# Editing a helical minibinder against a hydrolase

The binder covers a surface formed mainly by two helices of the target, a hydrolase. Leucine, isoleucine and aromatic side chains make up a hydrophobic patch, bordered by charged residues and loops.

Target sequence, possibly one domain of the enzyme: MATLRAPRPERATSMPERIYLAGPMSPASFGLSEAPSDWDWNHPAFNRLAAQYRAQGYEVVNPAELDAEAGDVGDLEWHEYLRRDIKVLADCTRIVMLPGWHNSKGARLEHYIASELGFEVDYL

The minibinder has 63 residues, arranged as two helices joined by a long loop.

Starting sequence: SEERRRLEARLSAALDQAAAKIRKYGGPDPTPPEDAAANMPPDELAEYDRLLDEIVRLLRELR

Every structure and binding effect here is computed rather than measured. Each step edits the working design, meaning the best one so far, and is compared with it.

## 1. Asp16Trp

Asp16, on the binder's first helix, lies against the target's Arg83 and forms a salt bridge with it. With Asp16Trp, the design is predicted to bind far worse, so aspartate stays. No reliable binding arrangement emerges. The likely cause is the exchange of a charge partner for a bulky neutral ring.

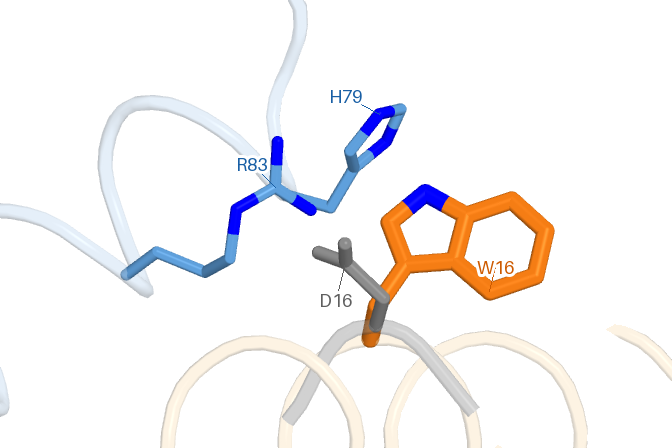
Asp16Trp, with the old side chain in gray, the new one in orange, and the target's His79 and Arg83 in blue. These views use one predicted model apiece and draw its polar contacts as dashes; some don't hold up in repeat predictions, and the text doesn't count them.

## 2. Leu52Phe

Leu52Phe enlarges a second-helix residue that rests on the target's Tyr112. The edit is expected to reduce affinity sharply and is dropped. The binder's placement becomes uncertain, perhaps because a rigid ring cannot fit where the leucine does.

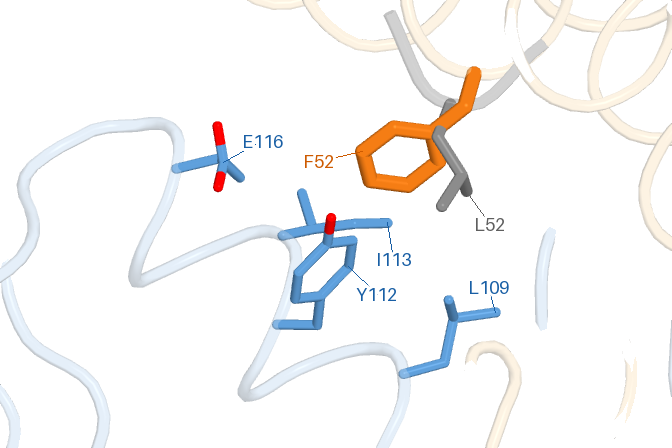
Leu52Phe near the target's Leu109, Tyr112, Ile113 and Glu116.

## 3. Leu59Gln

Leu59, on the second helix, nestles among the target's Ile86, Ala90 and Leu117. The Leu59Gln variant is predicted to bind much worse and is set aside. It has no dependable docked structure. Burying a polar amide among nonpolar side chains probably costs hydrogen bonds to water that nothing replaces.

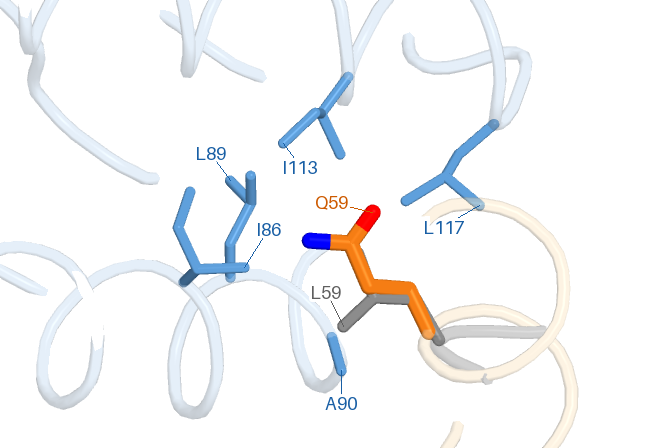
Leu59Gln overlaid on the earlier design's pose, among the target's Ile86, Ala90 and Leu117.

## 4. Ile55Phe

Ile55Phe alters a second-helix residue that only grazes the target's Ile113. This variant is predicted to bind worse, so isoleucine remains. The ring does reach the target's Ile86 and Ile113, and other binder residues gain contacts. However, binder Leu15 loses target Ile86, binder Ser12 loses its hydrogen bond to target Lys87, and binder Asp16 packs less closely with target Arg83. The extra bulk may displace the first helix.

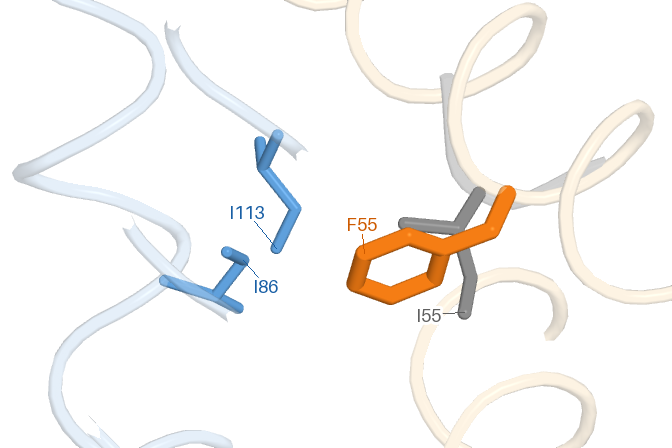
Ile55Phe beside the target's Ile86 and Ile113.

## 5. Ser12Trp, Asp16Val and Leu62Trp

Ser12Trp and Asp16Val replace first-helix residues that both touch the target's Arg83, the serine also hydrogen-bonding to its Lys87. Leu62Trp enlarges a second-helix residue that brushes the target's Ala90. Together they are expected to reduce affinity greatly, and none is kept. The complex is too uncertain to read. Lost polar pairings and added bulk are both plausible causes, but no single edit can be blamed.

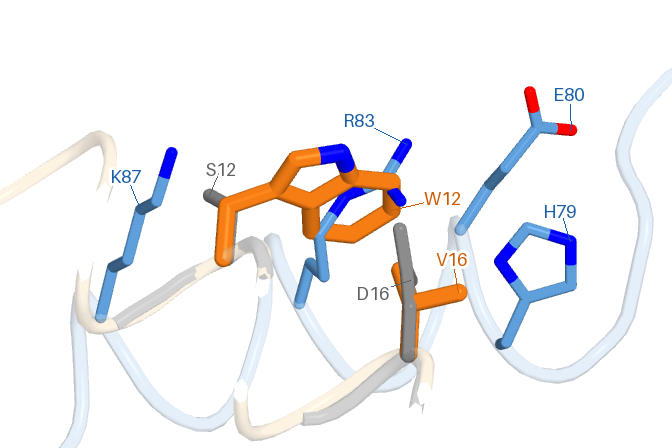
Ser12Trp and Asp16Val overlaid on the earlier pose, with the target's His79, Glu80, Arg83 and Lys87.

## 6. Arg4Asp

Near the start of the first helix, Arg4 forms a salt bridge with the target's Asp91. Arg4Asp reverses its charge, and the result is predicted to bind far worse. Arginine stays. The variant finds no convincing position, plausibly because an attraction has become a repulsion between acids.

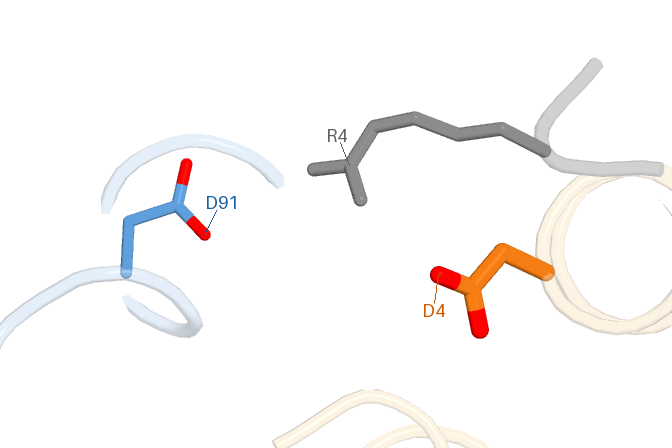
Arg4Asp and the target's Asp91.

## 7. Arg63Leu

Arg63Leu changes the binder's last residue, which lies against the target's Ala90 and Phe119 and hydrogen-bonds to the backbone of its Cys92. The edit is expected to reduce affinity severely and is discarded. No trustworthy contacts are available, but leucine presumably lacks both the reach and the hydrogen-bond donors that suit this spot.

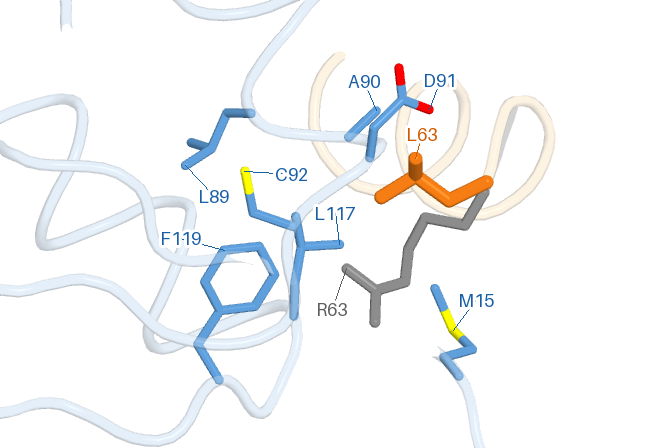
Arg63Leu overlaid on the earlier pose, near the target's Ala90, Cys92 and Phe119.

## 8. Leu62Tyr

Leu62Tyr puts an aromatic ring at the end of the second helix, where leucine makes only glancing contact with the target's Ala90. The variant is predicted to bind much worse, leaving the working design unchanged. Its placement is unresolved, and so light an original contact does not explain so large an effect.

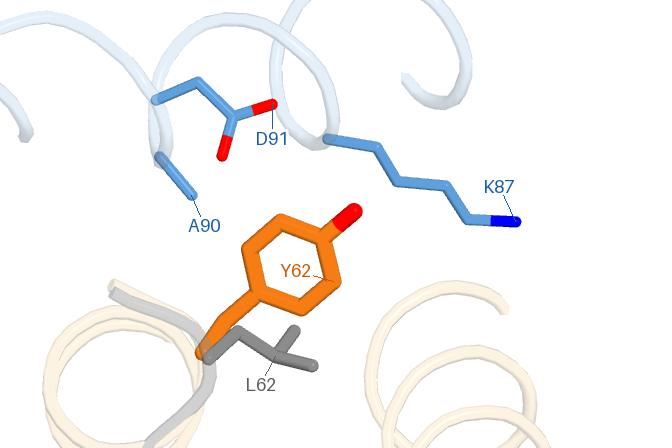
Leu62Tyr overlaid on the earlier pose, beside the target's Lys87, Ala90 and Asp91.

## 9. Leu11Ile, Thr31Gly and Pro33Ala

Leu11Ile changes a first-helix residue resting on the target's Lys87. In the binder's loop, Thr31Gly removes a side chain that skims the target's Lys105, and Pro33Ala replaces one lying against its Lys105, Arg108 and Leu109. The combination is predicted to bind better and becomes the working design.

Ala33 now sits along the target's Asn103, Ser104 and Lys105, with a backbone-to-backbone hydrogen bond to Asn103. Ile11 and Gly31 hardly touch the target. Binder Glu8, Ile22 and Arg23 pick up target Lys87, Lys105 and His79, respectively, while the loop releases target Arg108 and binder Ser12 loses its hydrogen bond. Unlike proline, alanine has a backbone NH and more freedom to move, which may help the loop settle, though the edits' contributions cannot be separated.

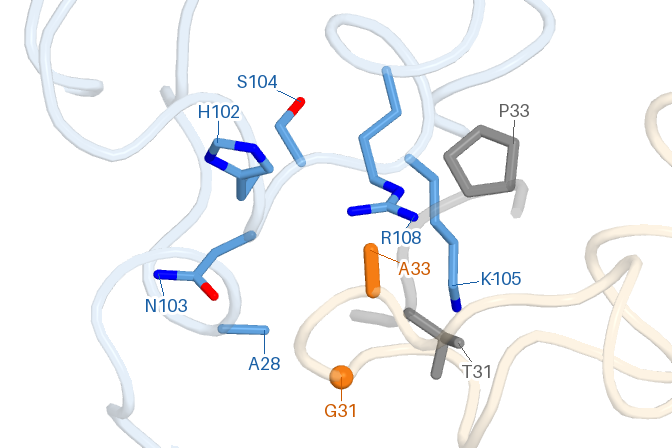
Pro33Ala and Thr31Gly, with the old binder overlaid on the new pose, near the target's Ala28, Asn103, Lys105 and Arg108.

## 10. Pro32Asp

Pro32, in the binder's loop, now lightly touches the target's Ala28 and Asn103. Pro32Asp is expected to reduce affinity substantially, so proline stays. Binder Asp32 and Glu34 both gain salt bridges to target Arg108, but binder Ile22 and Asp29 lose target Lys105, and Ala33 loses its packing against target Asn103. The new charge pairs seem to draw the loop out of a more useful arrangement.

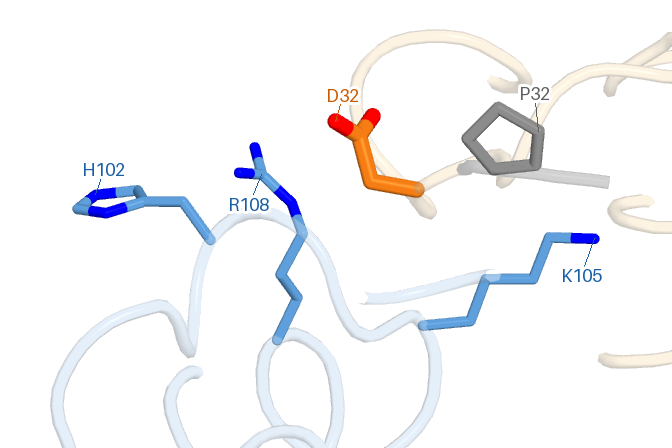
Pro32Asp, with the old binder overlaid on the new pose, near the target's His102, Lys105 and Arg108.

## 11. Ala18Val

Ala18Val enlarges a first-helix residue with no consistent target contact. The design is predicted to bind far better, and the edit is carried forward. Val18 reaches the target's Leu109, as does binder Ile22. Binder Arg23 moves from target His79 to Trp78, and the backbone of binder Gly27 hydrogen-bonds to target Lys105, although binder Leu15 leaves target Arg83. Valine probably fills a hydrophobic gap that alanine is too short to close.

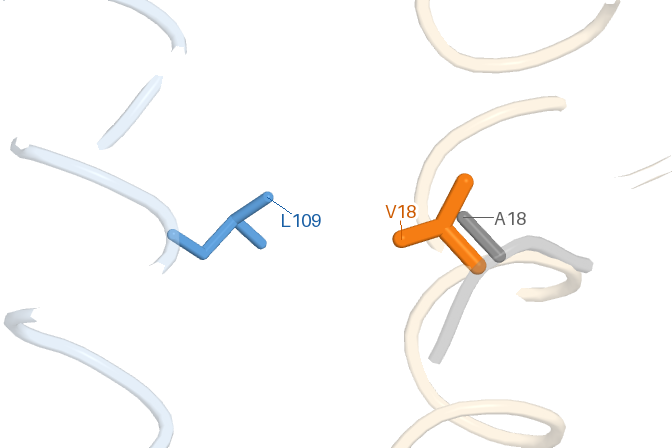
Ala18Val and the target's Leu109.

## 12. Arg60Met

Arg60, on the second helix, hydrogen-bonds to the backbone of the target's Glu116. With Arg60Met, the design is predicted to bind about as well, and arginine is retained. Methionine leans on the target's Leu117 instead, so nonpolar contact may roughly repay the lost bond.

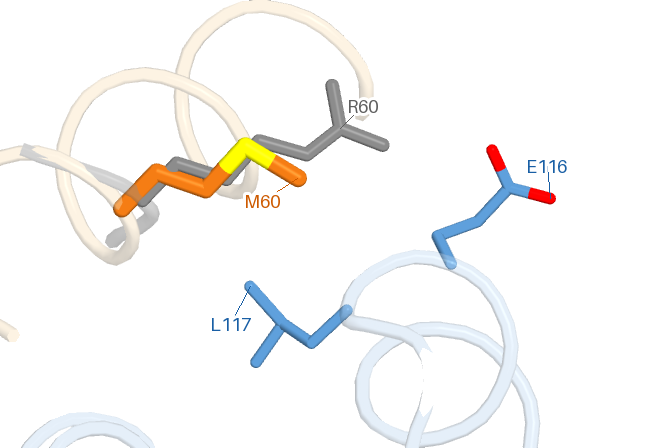
Arg60Met beside the target's Glu116 and Leu117.

## 13. Arg4Met, Leu52Met and Leu59Ile

Arg4Met replaces the partner of the target's Asp91, Leu52Met the residue on its Tyr112, and Leu59Ile the residue against its Ile86 and Leu117. The set is expected to reduce affinity steeply and is not adopted. No well-defined complex results. Losing the salt bridge could be responsible, in line with step 6, but so could either change in hydrophobic shape.

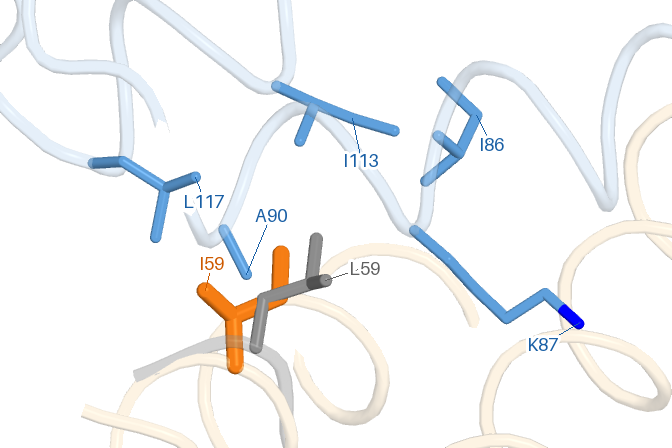
Leu59Ile overlaid on the earlier pose, among the target's Ile86, Ala90, Ile113 and Leu117.

## 14. Asp35Glu

Asp35Glu lengthens a binder loop residue that just reaches the target's Arg108. This variant is predicted to bind far worse, so aspartate remains. Glu35 makes no lasting target contact. Binder Leu15 regains target Arg83, but binder Val18 and Ile22 both lose target Leu109, and Ile22 also loses target Lys105. A loop change apparently disturbs the first helix, by a route the contacts do not reveal.

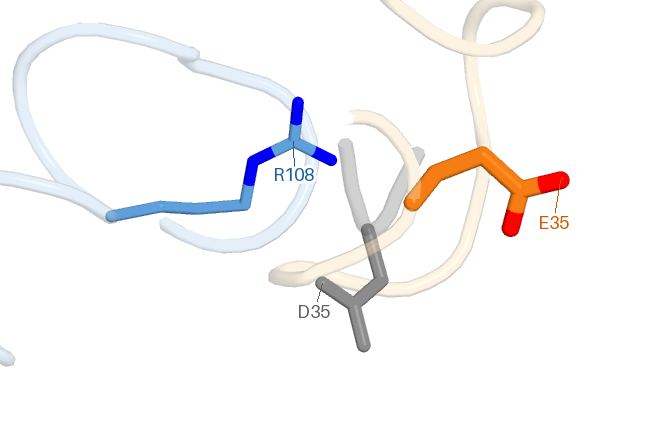
Asp35Glu and the target's Arg108.

## 15. Ile22Glu

Ile22, on the first helix, touches the target's Trp78, Lys105 and Leu109. Ile22Glu is expected to reduce affinity and is dropped. Glutamate keeps only Trp78, which binder Arg23 now loses, and the loop's backbone hydrogen bond to target Asn103 disappears. Despite the nearby lysine, this site seems to prefer a nonpolar side chain to an acid.

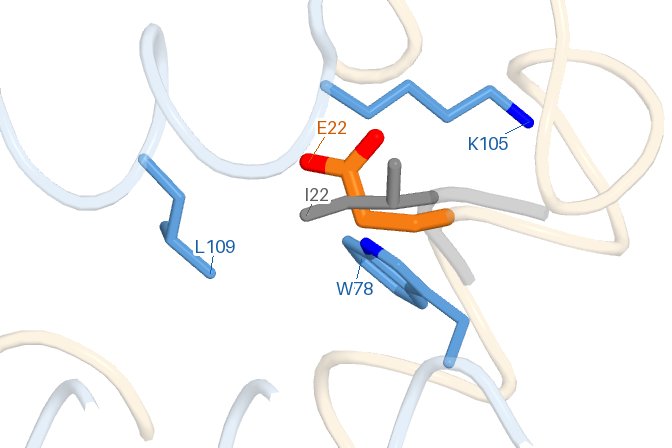
Ile22Glu among the target's Trp78, Lys105 and Leu109.

## 16. Leu15Val

Leu15Val shortens a first-helix residue that currently rests on the target's Ile86. The edit is expected to enhance affinity and joins the working design. Val15 touches the target's Leu82 and Arg83 as well as Ile86. Binder Ile11 and Leu59 reach target Lys87, while binder Gly27 loses its backbone hydrogen bond. A more compact side chain may let the helix sit closer.

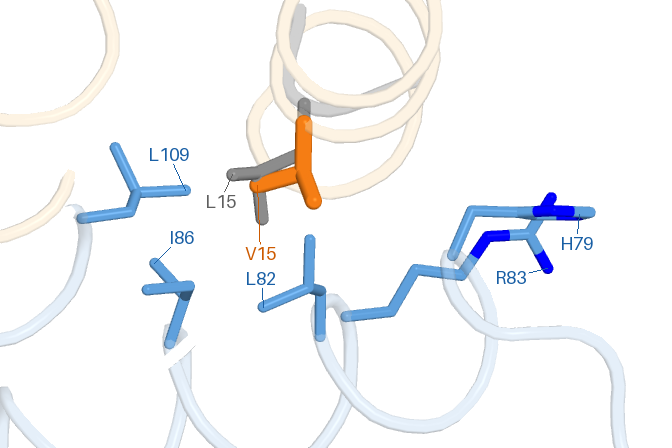
Leu15Val near the target's Leu82, Arg83 and Ile86.

## 17. Ile55Leu

Ile55Leu reshapes a second-helix side chain in faint contact with the target's Ile86 and Ile113. Affinity is expected to stay about the same, and isoleucine is kept. Binder Leu55 and Leu59 both settle against target Ile113, but contacts from binder Glu8 and Leu59 to target Lys87, and from binder Leu62 to target Ala90, are lost. The gains and losses appear to cancel.

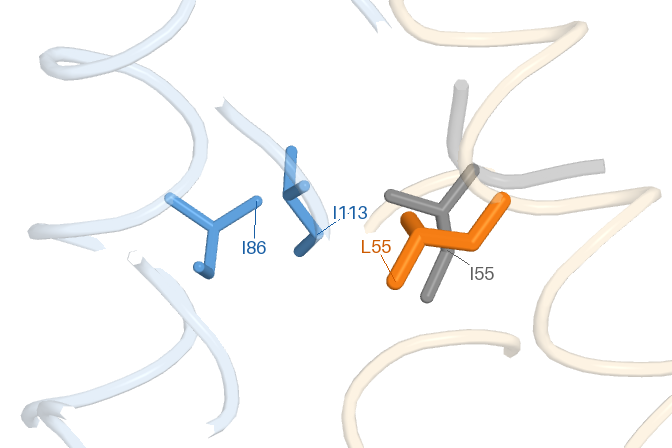
Ile55Leu beside the target's Ile86 and Ile113.

## The resulting design and what the target favors

The best design comes from step 16. It carries Leu11Ile, Leu15Val, Ala18Val, Thr31Gly and Pro33Ala, and is predicted to bind far better than the start, with a confidently modelled interface.

Final sequence: SEERRRLEARISAAVDQVAAKIRKYGGPDPGPAEDAAANMPPDELAEYDRLLDEIVRLLRELR

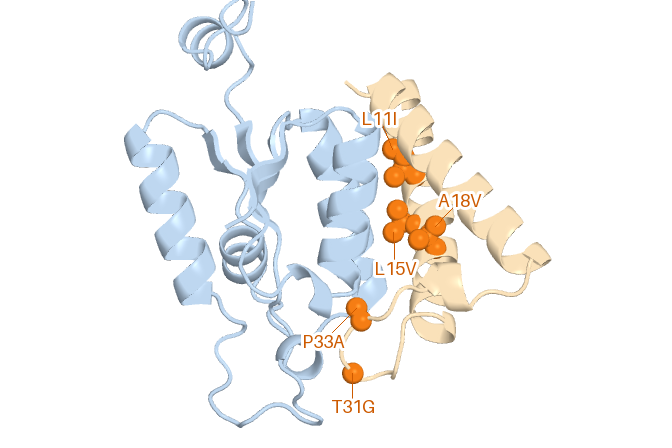
The whole final complex, with the target in pale blue, the binder in pale orange and side chains that differ from the start as orange spheres.

The predictions favor modestly sized aliphatic side chains across the hydrophobic patch. On the binder's first helix, that means Val15 against the target's Leu82 and Ile86, Val18 against its Leu109, and Ile22 between its Trp78 and Leu109. On the second, Leu52 meets the target's Tyr112, Leu59 its Ile86, Ala90 and Leu117, and Leu62 its Ala90.

Around the rim, they favor matched polar partners: binder Asp16 for target Arg83, binder Arg63 for the backbone of target Cys92, and binder Arg4 near target Asp91, although that last salt bridge is not evident in the final model. The binder's loop fares best lying along the target's Asn103 to Lys105, with Gly31, Pro32 and Ala33, and with Asp35 retained. Binder position 55 tolerates leucine, and position 60 methionine.

They argue against aromatic rings at binder positions 16, 52, 55 and 62, polar side chains at 22 and 59, and acids at 4 and 32. Any new contact needs weighing against the rest of the interface, since even added salt bridges can come with weaker predicted binding.